# Designing a minibinder for the bacteriophage SPP1 head-tail adaptor

Target sequence: MGARTNFHFQQGENFFTLYSHWGGDSKIQDLANAIAKAKPRWADEGYAARIIVSQLIGNDWDSETGYGLYADETGGEESYQYTLVNFNDNTVTVGQDTHSFQDFCNYHLGATV

Starting binder: EKEIRVKSKEEFKQFLIDAMGVESESQIDFIANAFTGPDGDDPKMHQIEEPVKDKNGKIRYDIEFLSEEEANQ

Predicted starting complex, target first:
């Protein structure tokens, strides 16, 4: 049982997917918070990616409800809205709609971050 | 024991190569930077479980982050 979802990430032609066992219900809010936390590093995708992944994982790492890694763009099941974090242009795609990091964070966090 | 413990960016890169079969250096760097930091200065211990085949037939590796205290057990 779980609230399974996948966070997709892209840089250049490279993708990975972070699987989350419990992250589905708060997925969009969690992603917006993580991206906002990474704002000082939005120009440095390696650092931004580290911050975002760490924020998404950091509080939910017990042995029964963990996270997983797929090393490609075609990660597992999409039980919640599809999300793609694209570091090529600092955008987030939710479903089929693409927004800049800034617009995504402003909309979901309710203020300019 | 089923789990693999990685304590550094270099060990994480080796896991990507050996277990996940990643061949592209840029792909290895992308993933390793995300999980251990570009400078390797966020070296949270990763406990990597055996692969899981999901219902679509895709393989993932479940990963747990260990606190420094847990890692020293």
């Amino acid at each position: 049982m779980g609230a399974r979802t996948n966070f997709h990430f892209q840089q250049g032609e490279n993708f990975f997917t972070l699987y989350s066992h419990w992250g589905g219900d708060s997925k969009i809010q969690d992603l917006a918070n993580a991206i906002a936390k990474a704002k000082p590093r939005w120009a440095d995708e390696g650092y931004a990616a580290r911050i975002i992944v760490s924020q998404l994982i950091g509080n939910d790492w017990d042995s029964e409800t963990g996270y997983g890694l797929y090393a490609d763009e075609t990660g597992g099941e999409e039980s919640y809205q599809y999300t793609l974090v694209n570091f090529n242009d600092n955008t987030v795609t939710v479903g089929q709609d693409t927004h800049s990091f800034q617009d995504f964070c402003n909309y979901h966090l309710g203020a300019t971050v | 024991e089923k789990e693999i413990r990685v304590k550094s960016k270099e060990e994480f890169k080796q896991f990507l190569i050996d277990a996940m079969g990643v061949e592209s250096e840029s792909q290895i760097d992308f993933i390793a930077n995300a999980f251990t930091g570009p400078d390797g200065d966020d070296p949270k211990m990763h406990q990597i479980e055996e692969p899981v085949k999901d219902k679509n037939g895709k393989i993932r590796y479940d990963i747990e982050f260990l606190s420094e205290e847990e890692a020293n057990q």

Every structure and every change in binding described here comes from computation, not measurement.

## Q27L/D62F/E64D

In the starting binder, our first parent sequence, Gln27 rests against the target's Asn14 and hydrogen-bonds to its backbone at Phe15 and Ala71. Binder Asp62 and Glu64 only graze the target. The predicted effect of replacing all three is weaker binding, so the parent stays.

Leu27 keeps the packing but cannot make the hydrogen bonds, Phe62 meets target Tyr19, and Asp64 remains peripheral. Three binder phenylalanines each lose a contact, but this design cannot tell us which substitution is responsible.

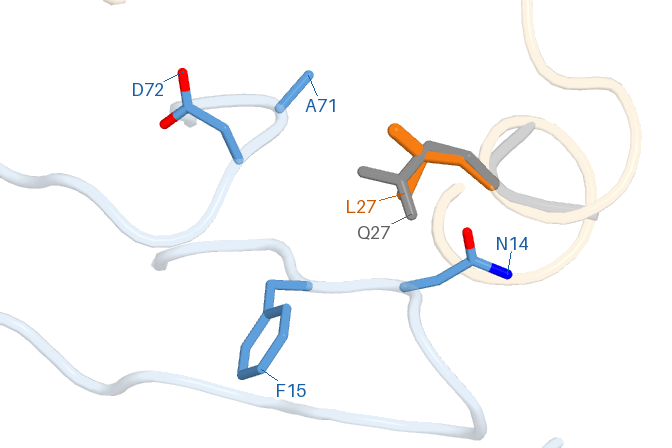
Q27L beside target Asn14, Phe15, Ala71 and Asp72, with the old side chain gray, the new one orange and the target's residues blue. These views use one predicted model apiece and draw its polar contacts as dashes; the text counts only contacts that most of the models share.

## D42N

Asp42, in a binder loop, brushes target Arg50 and Ser54. With D42N, the binder is expected to bind much as before, and the parent is kept. Asn42 still only skims the arginine, suggesting that the negative charge contributes little.

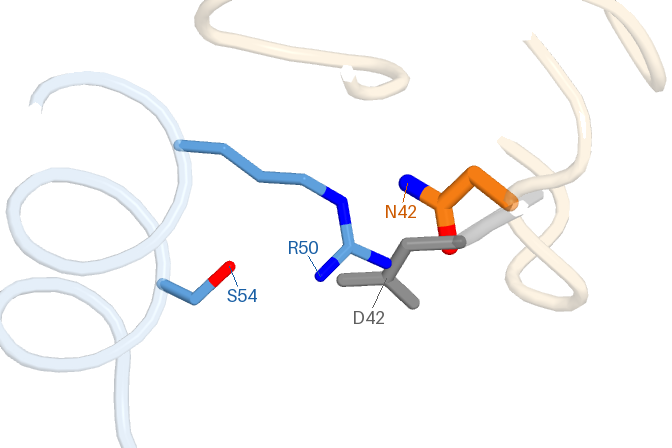
D42N with target Arg50 and Ser54.

## S26F

Ser26, on the binder's second helix, hydrogen-bonds to target Asn14. Predicted binding for S26F seems level with the parent sequence, which stays. The ring makes only glancing contact with that asparagine, so the hydrogen bond looks dispensable.

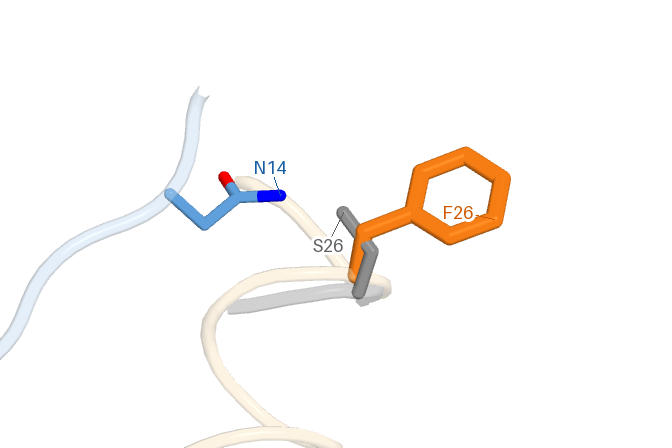
S26F next to target Asn14.

## E64V

Glu64, on the binder's fourth strand, lightly touches the target's Trp61, Ser63 and Glu64. E64V leaves computed binding about where it is and is not adopted. Valine settles against the target's glutamate, and binder Lys58 and Arg60 gain hydrogen bonds, without evident benefit.

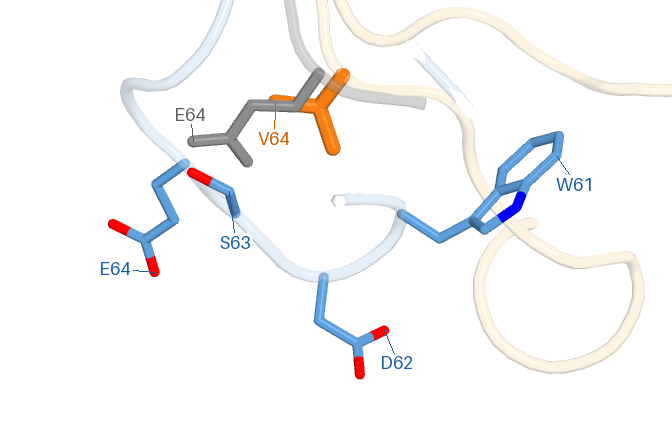
E64V with target Trp61, Asp62, Ser63 and Glu64.

## E64D

This design shortens the same loosely engaged binder glutamate while keeping its charge. The binder is predicted to hold the target about equally well, and the parent stands. Asp64 grazes target Thr65, and binder Phe65 loses contact with target Trp61. Alone, then, E64D does not reproduce the first design's decline.

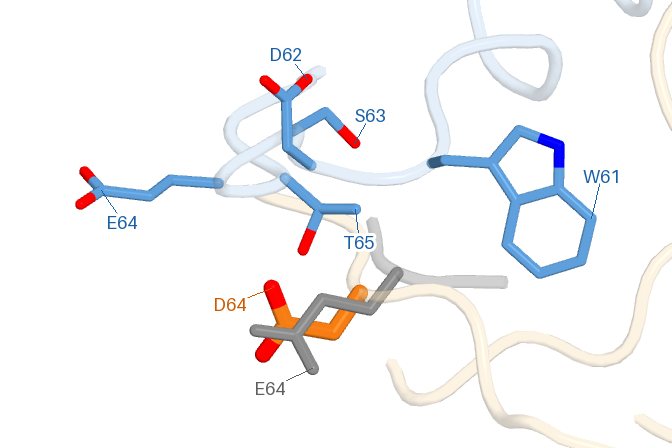
E64D alongside target residues Trp61 through Thr65.

## V22L/A34F/S67L

Binder Ala34, on the second helix, nestles against target Phe16 and Ala49. In the binder's loops, Val22 skims target Ala71 and Ser67 leans on target Trp61. Modelled affinity for the triple substitution is far below the parent's, and it is dropped.

No reliable bound arrangement emerges, so there are no new contacts to read. Phenylalanine may be too large for the alanine's space, though either leucine could also contribute.

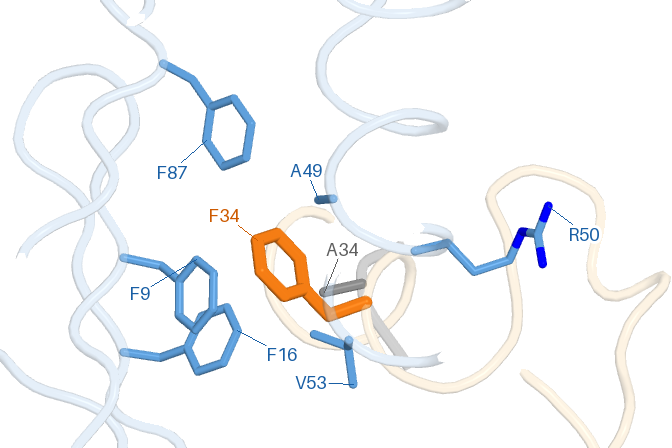
A34F with target Phe9, Phe16, Ala49, Arg50, Val53 and Phe87.

## I63K

Binder Ile63 pairs its backbone with target Tyr67 and lays its side chain on target Leu69. What I63K does to predicted binding is weaken it, so isoleucine stays.

The backbone hydrogen bond survives, but the packing goes, and binder Met20 loses target Tyr70 and Ala71. A charged lysine is probably a poor match for this hydrophobic patch.

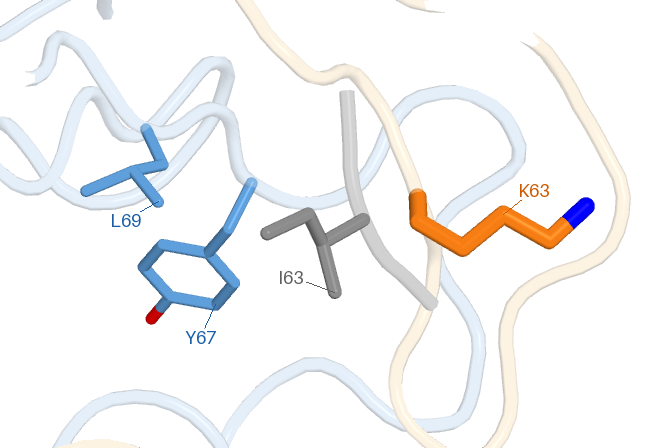
I63K beside target Tyr67 and Leu69.

## N33D/D42N/H46Y

Binder Asn33 grazes target Gly46 and Arg50, binder Asp42 brushes target Arg50 and Ser54, and binder His46 has no lasting contact. Together, the substitutions are predicted to improve binding, and this design becomes the parent sequence.

Asn42 now hydrogen-bonds through its backbone to target Arg50, Tyr46 just reaches target Ile57, and Asp33 keeps the same light contacts. Binder Lys58 and Ile63 add packing on target Thr74 and Tyr67, respectively. Since D42N alone changes little, the gain presumably needs at least one of its companions.

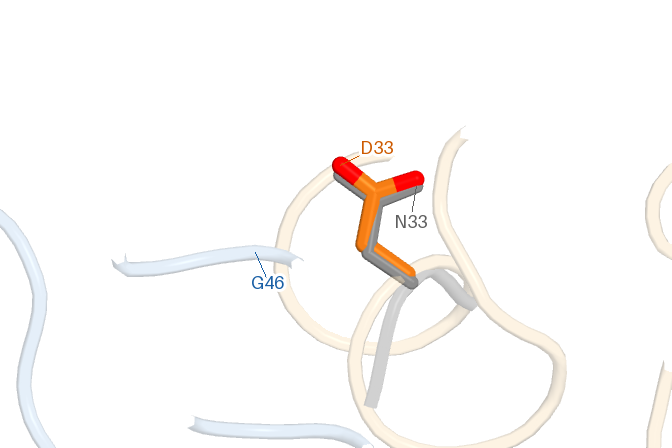
N33D near target Gly46.

## K44N

Lys44, in a binder loop, holds its positive charge close to that of target Arg50. Computed binding for K44N is stronger than for the parent, and the substitution is carried forward.

Asn44 hydrogen-bonds to both Arg50 and Ser54 of the target. The likely benefit is twofold: a repulsion disappears, and a neutral amide, able to donate and accept hydrogen bonds, takes its place.

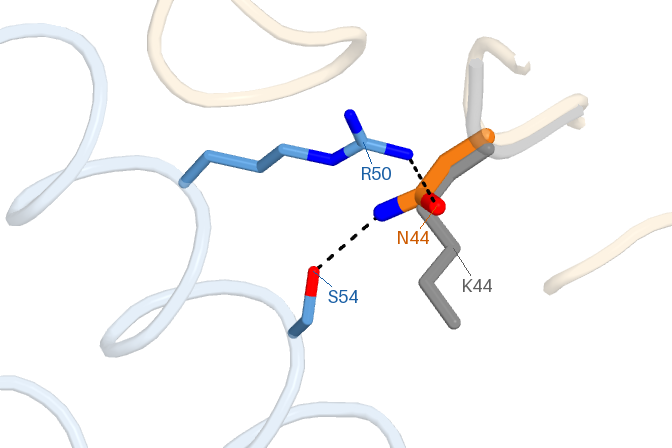
K44N with target Arg50 and Ser54.

## D33T

Binder Asp33 sits at the fringe of target Gly46 and Arg50. D33T leaves predicted binding essentially as it is, and the parent is retained.

Thr33 packs against that glycine, while binder Thr36 and Asp41 gain a backbone hydrogen bond and a salt bridge to the arginine. Binder Ala34, Pro38 and Asp39 each lose a contact, so gains and losses may cancel.

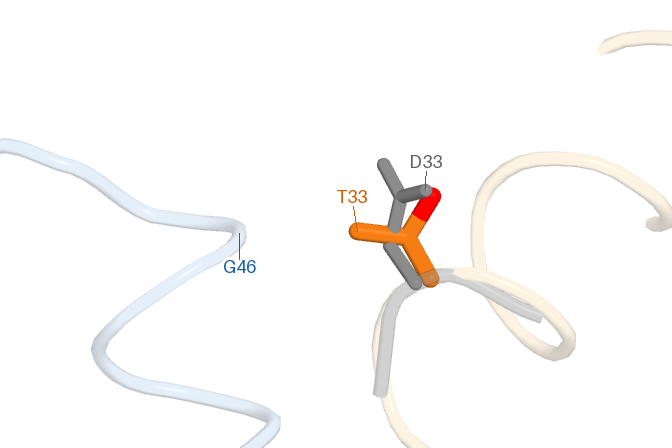
D33T near target Gly46.

## Y61V

Binder Tyr61, on the fourth strand, shares a backbone hydrogen bond with target Leu69. Y61V is expected to make the binder bind less well, and is set aside.

Valine preserves that bond and some contacts appear nearby, but binder Phe12 loses target Leu69 and binder Met20 loses target Tyr70 and Ala71. The tyrosine ring may act indirectly, holding these first-helix residues in position.

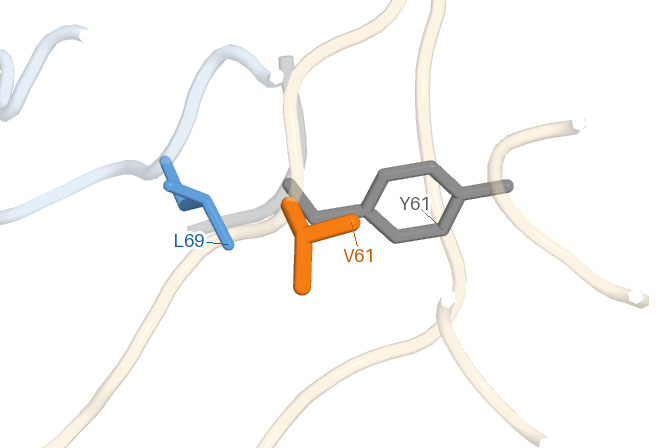
Y61V beside target Leu69.

## E3S/E49K/I63L

The binder's Glu3 and Glu49 lie in loops without persistent target contact, while its Ile63 both packs against and backbone-pairs with target Tyr67. Predicted affinity for this design is lower than for the parent, which stays.

Leu63 keeps only the hydrogen bond, and binder Phe65 loses target Ser54. Ser3 and Lys49 remain unengaged. Leucine's different branching might loosen the packing, but indirect effects of the two charge changes cannot be excluded.

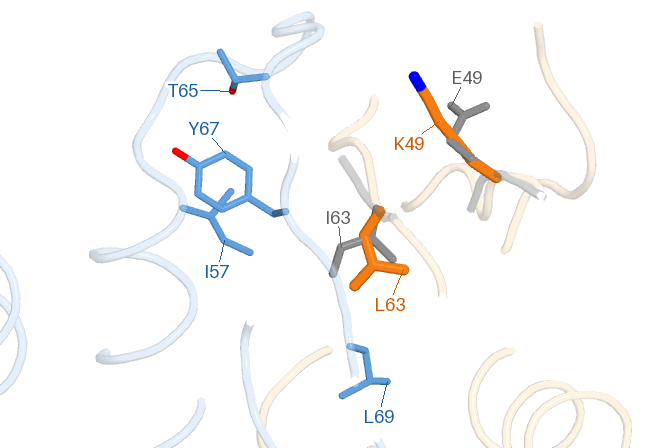
I63L and E49K, shown with target Ile57, Thr65, Tyr67 and Leu69.

## Q27N/I63L/F65M

Here binder Ile63 changes along with Gln27, which hydrogen-bonds to the target backbone, and Phe65, which covers target Ser54, Ile57 and Gly58. The combination does little to modelled binding and is not kept.

Asn27 loses the bond to target Ala71, Leu63 again loses its packing, and Met65 rests only on target Ile57. Leucine at 63 is therefore tolerated in this setting, and the contacts do not explain the difference from the previous design.

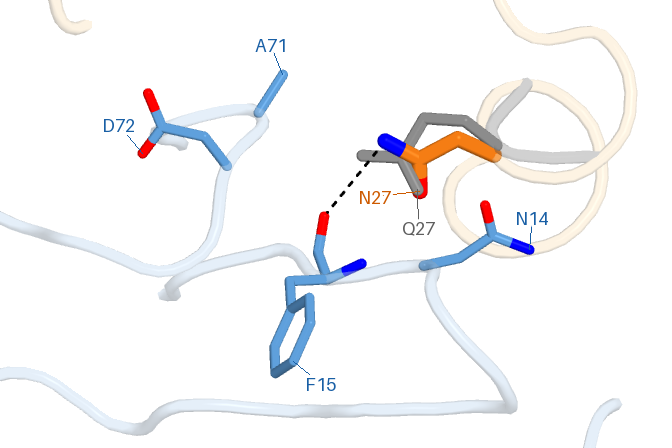
Q27N in the triple substitution, with target Asn14, Phe15, Ala71 and Asp72.

## F65M

Now binder Phe65, lying on the target helix at Ser54, Ile57 and Gly58, changes alone. The binder is predicted to bind about as well, and the parent remains. Methionine keeps the serine and isoleucine contacts, suggesting that a flexible hydrophobic chain can stand in for the ring.

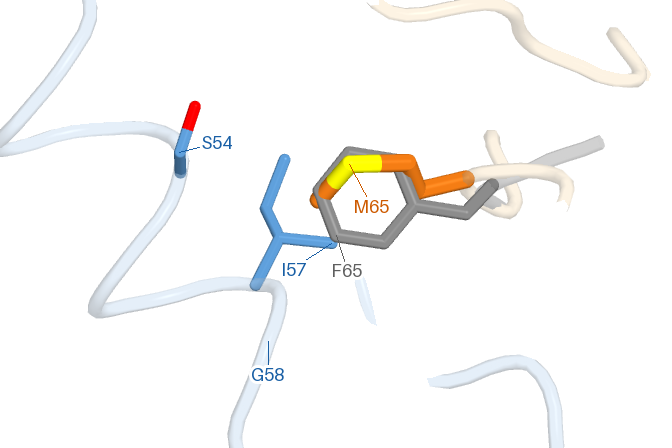
F65M with target Ser54, Ile57 and Gly58.

## A34R

Binder Ala34 tucks its methyl group against target Phe16 and Ala49. Computed binding for A34R falls far below the parent's, so alanine stays.

Arginine keeps both contacts, reaches target Gly46 and hydrogen-bonds to target Gln11. However, binder Phe30, Pro38 and Asp39 lose their respective interactions with target Phe9, Gly46 and Tyr47. A bulky residue here probably pushes its neighbors out of place, which would also fit the earlier design containing A34F.

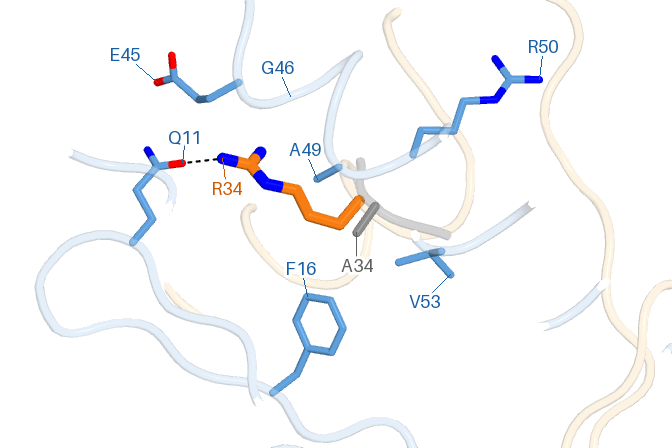
A34R among target Gln11, Phe16, Glu45, Gly46, Ala49, Arg50 and Val53.

## Q27N

Binder Gln27 touches target Asn14 and bridges the target backbone at Phe15 and Ala71. Shortening it to asparagine leaves expected binding about the same, and the parent is unchanged. Only the bond to target Ala71 disappears, so an amide that still reaches target Phe15 may be enough.

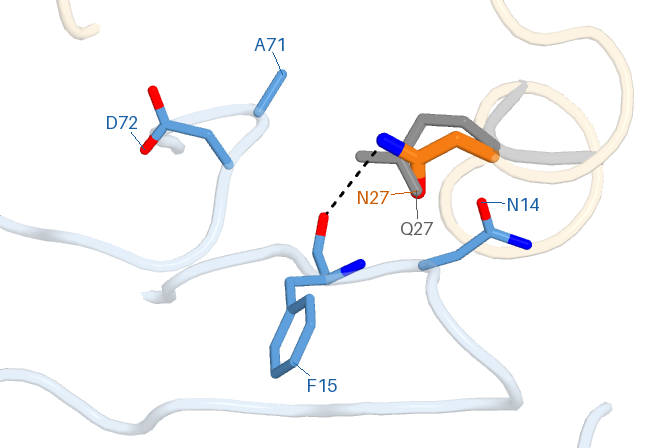
Q27N alone, with target Asn14, Phe15, Ala71 and Asp72.

## F12M

Phe12, on the binder's first helix, presses against target Leu69. With F12M, the binder is predicted to bind much as before, and the substitution is not adopted. Methionine only brushes the leucine, suggesting that close packing from this position is optional.

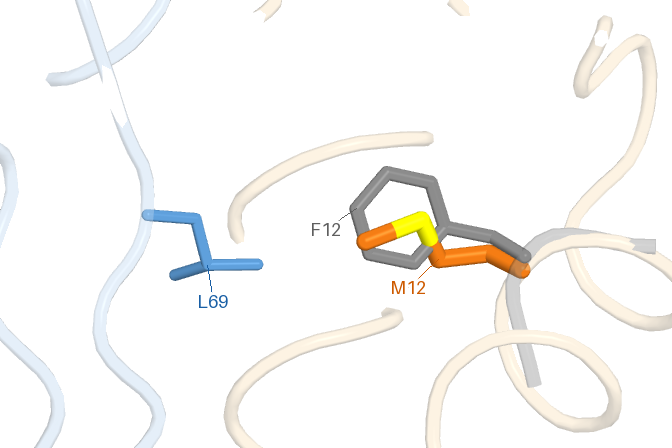
F12M beside target Leu69.

## What this target wants from a binder

The best design carries N33D/D42N/K44N/H46Y. It is predicted to bind far better than the starting binder, and its interface is modelled with confidence.

Final sequence: EKEIRVKSKEEFKQFLIDAMGVESESQIDFIADAFTGPDGDNPNMYQIEEPVKDKNGKIRYDIEFLSEEEANQ

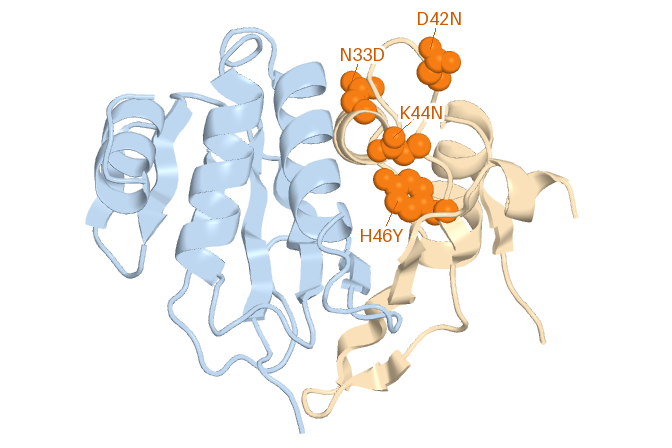
The final complex, with the target pale blue, the binder pale orange and the side chains changed by N33D/D42N/K44N/H46Y as orange spheres.

The predictions favor preserving a hydrophobic center. Binder Phe30, Ile31, Ala34 and Phe35 surround target Phe16, while binder Phe12, Met20, Ile31 and Phe35 cover target Leu69. Most of these are never varied, so their importance is inferred from contacts. Beside them, binder Tyr61 and Ile63 pair their backbones with a target strand.

On the binder, the preferred side chains appear to be a small one at 34, tyrosine over valine at 61, a hydrophobic one at 63 and probably an amide at 27. Near target Arg50 and Ser54, the predictions favor a neutral hydrogen-bonding residue at binder position 44, on top of the N33D/D42N/H46Y combination. Binder positions 12, 26, 33, 64 and 65 tolerate the single substitutions tried.

The things to avoid on the binder are bulk at 34, lysine at 63 and a positive charge at 44, next to the target's arginine.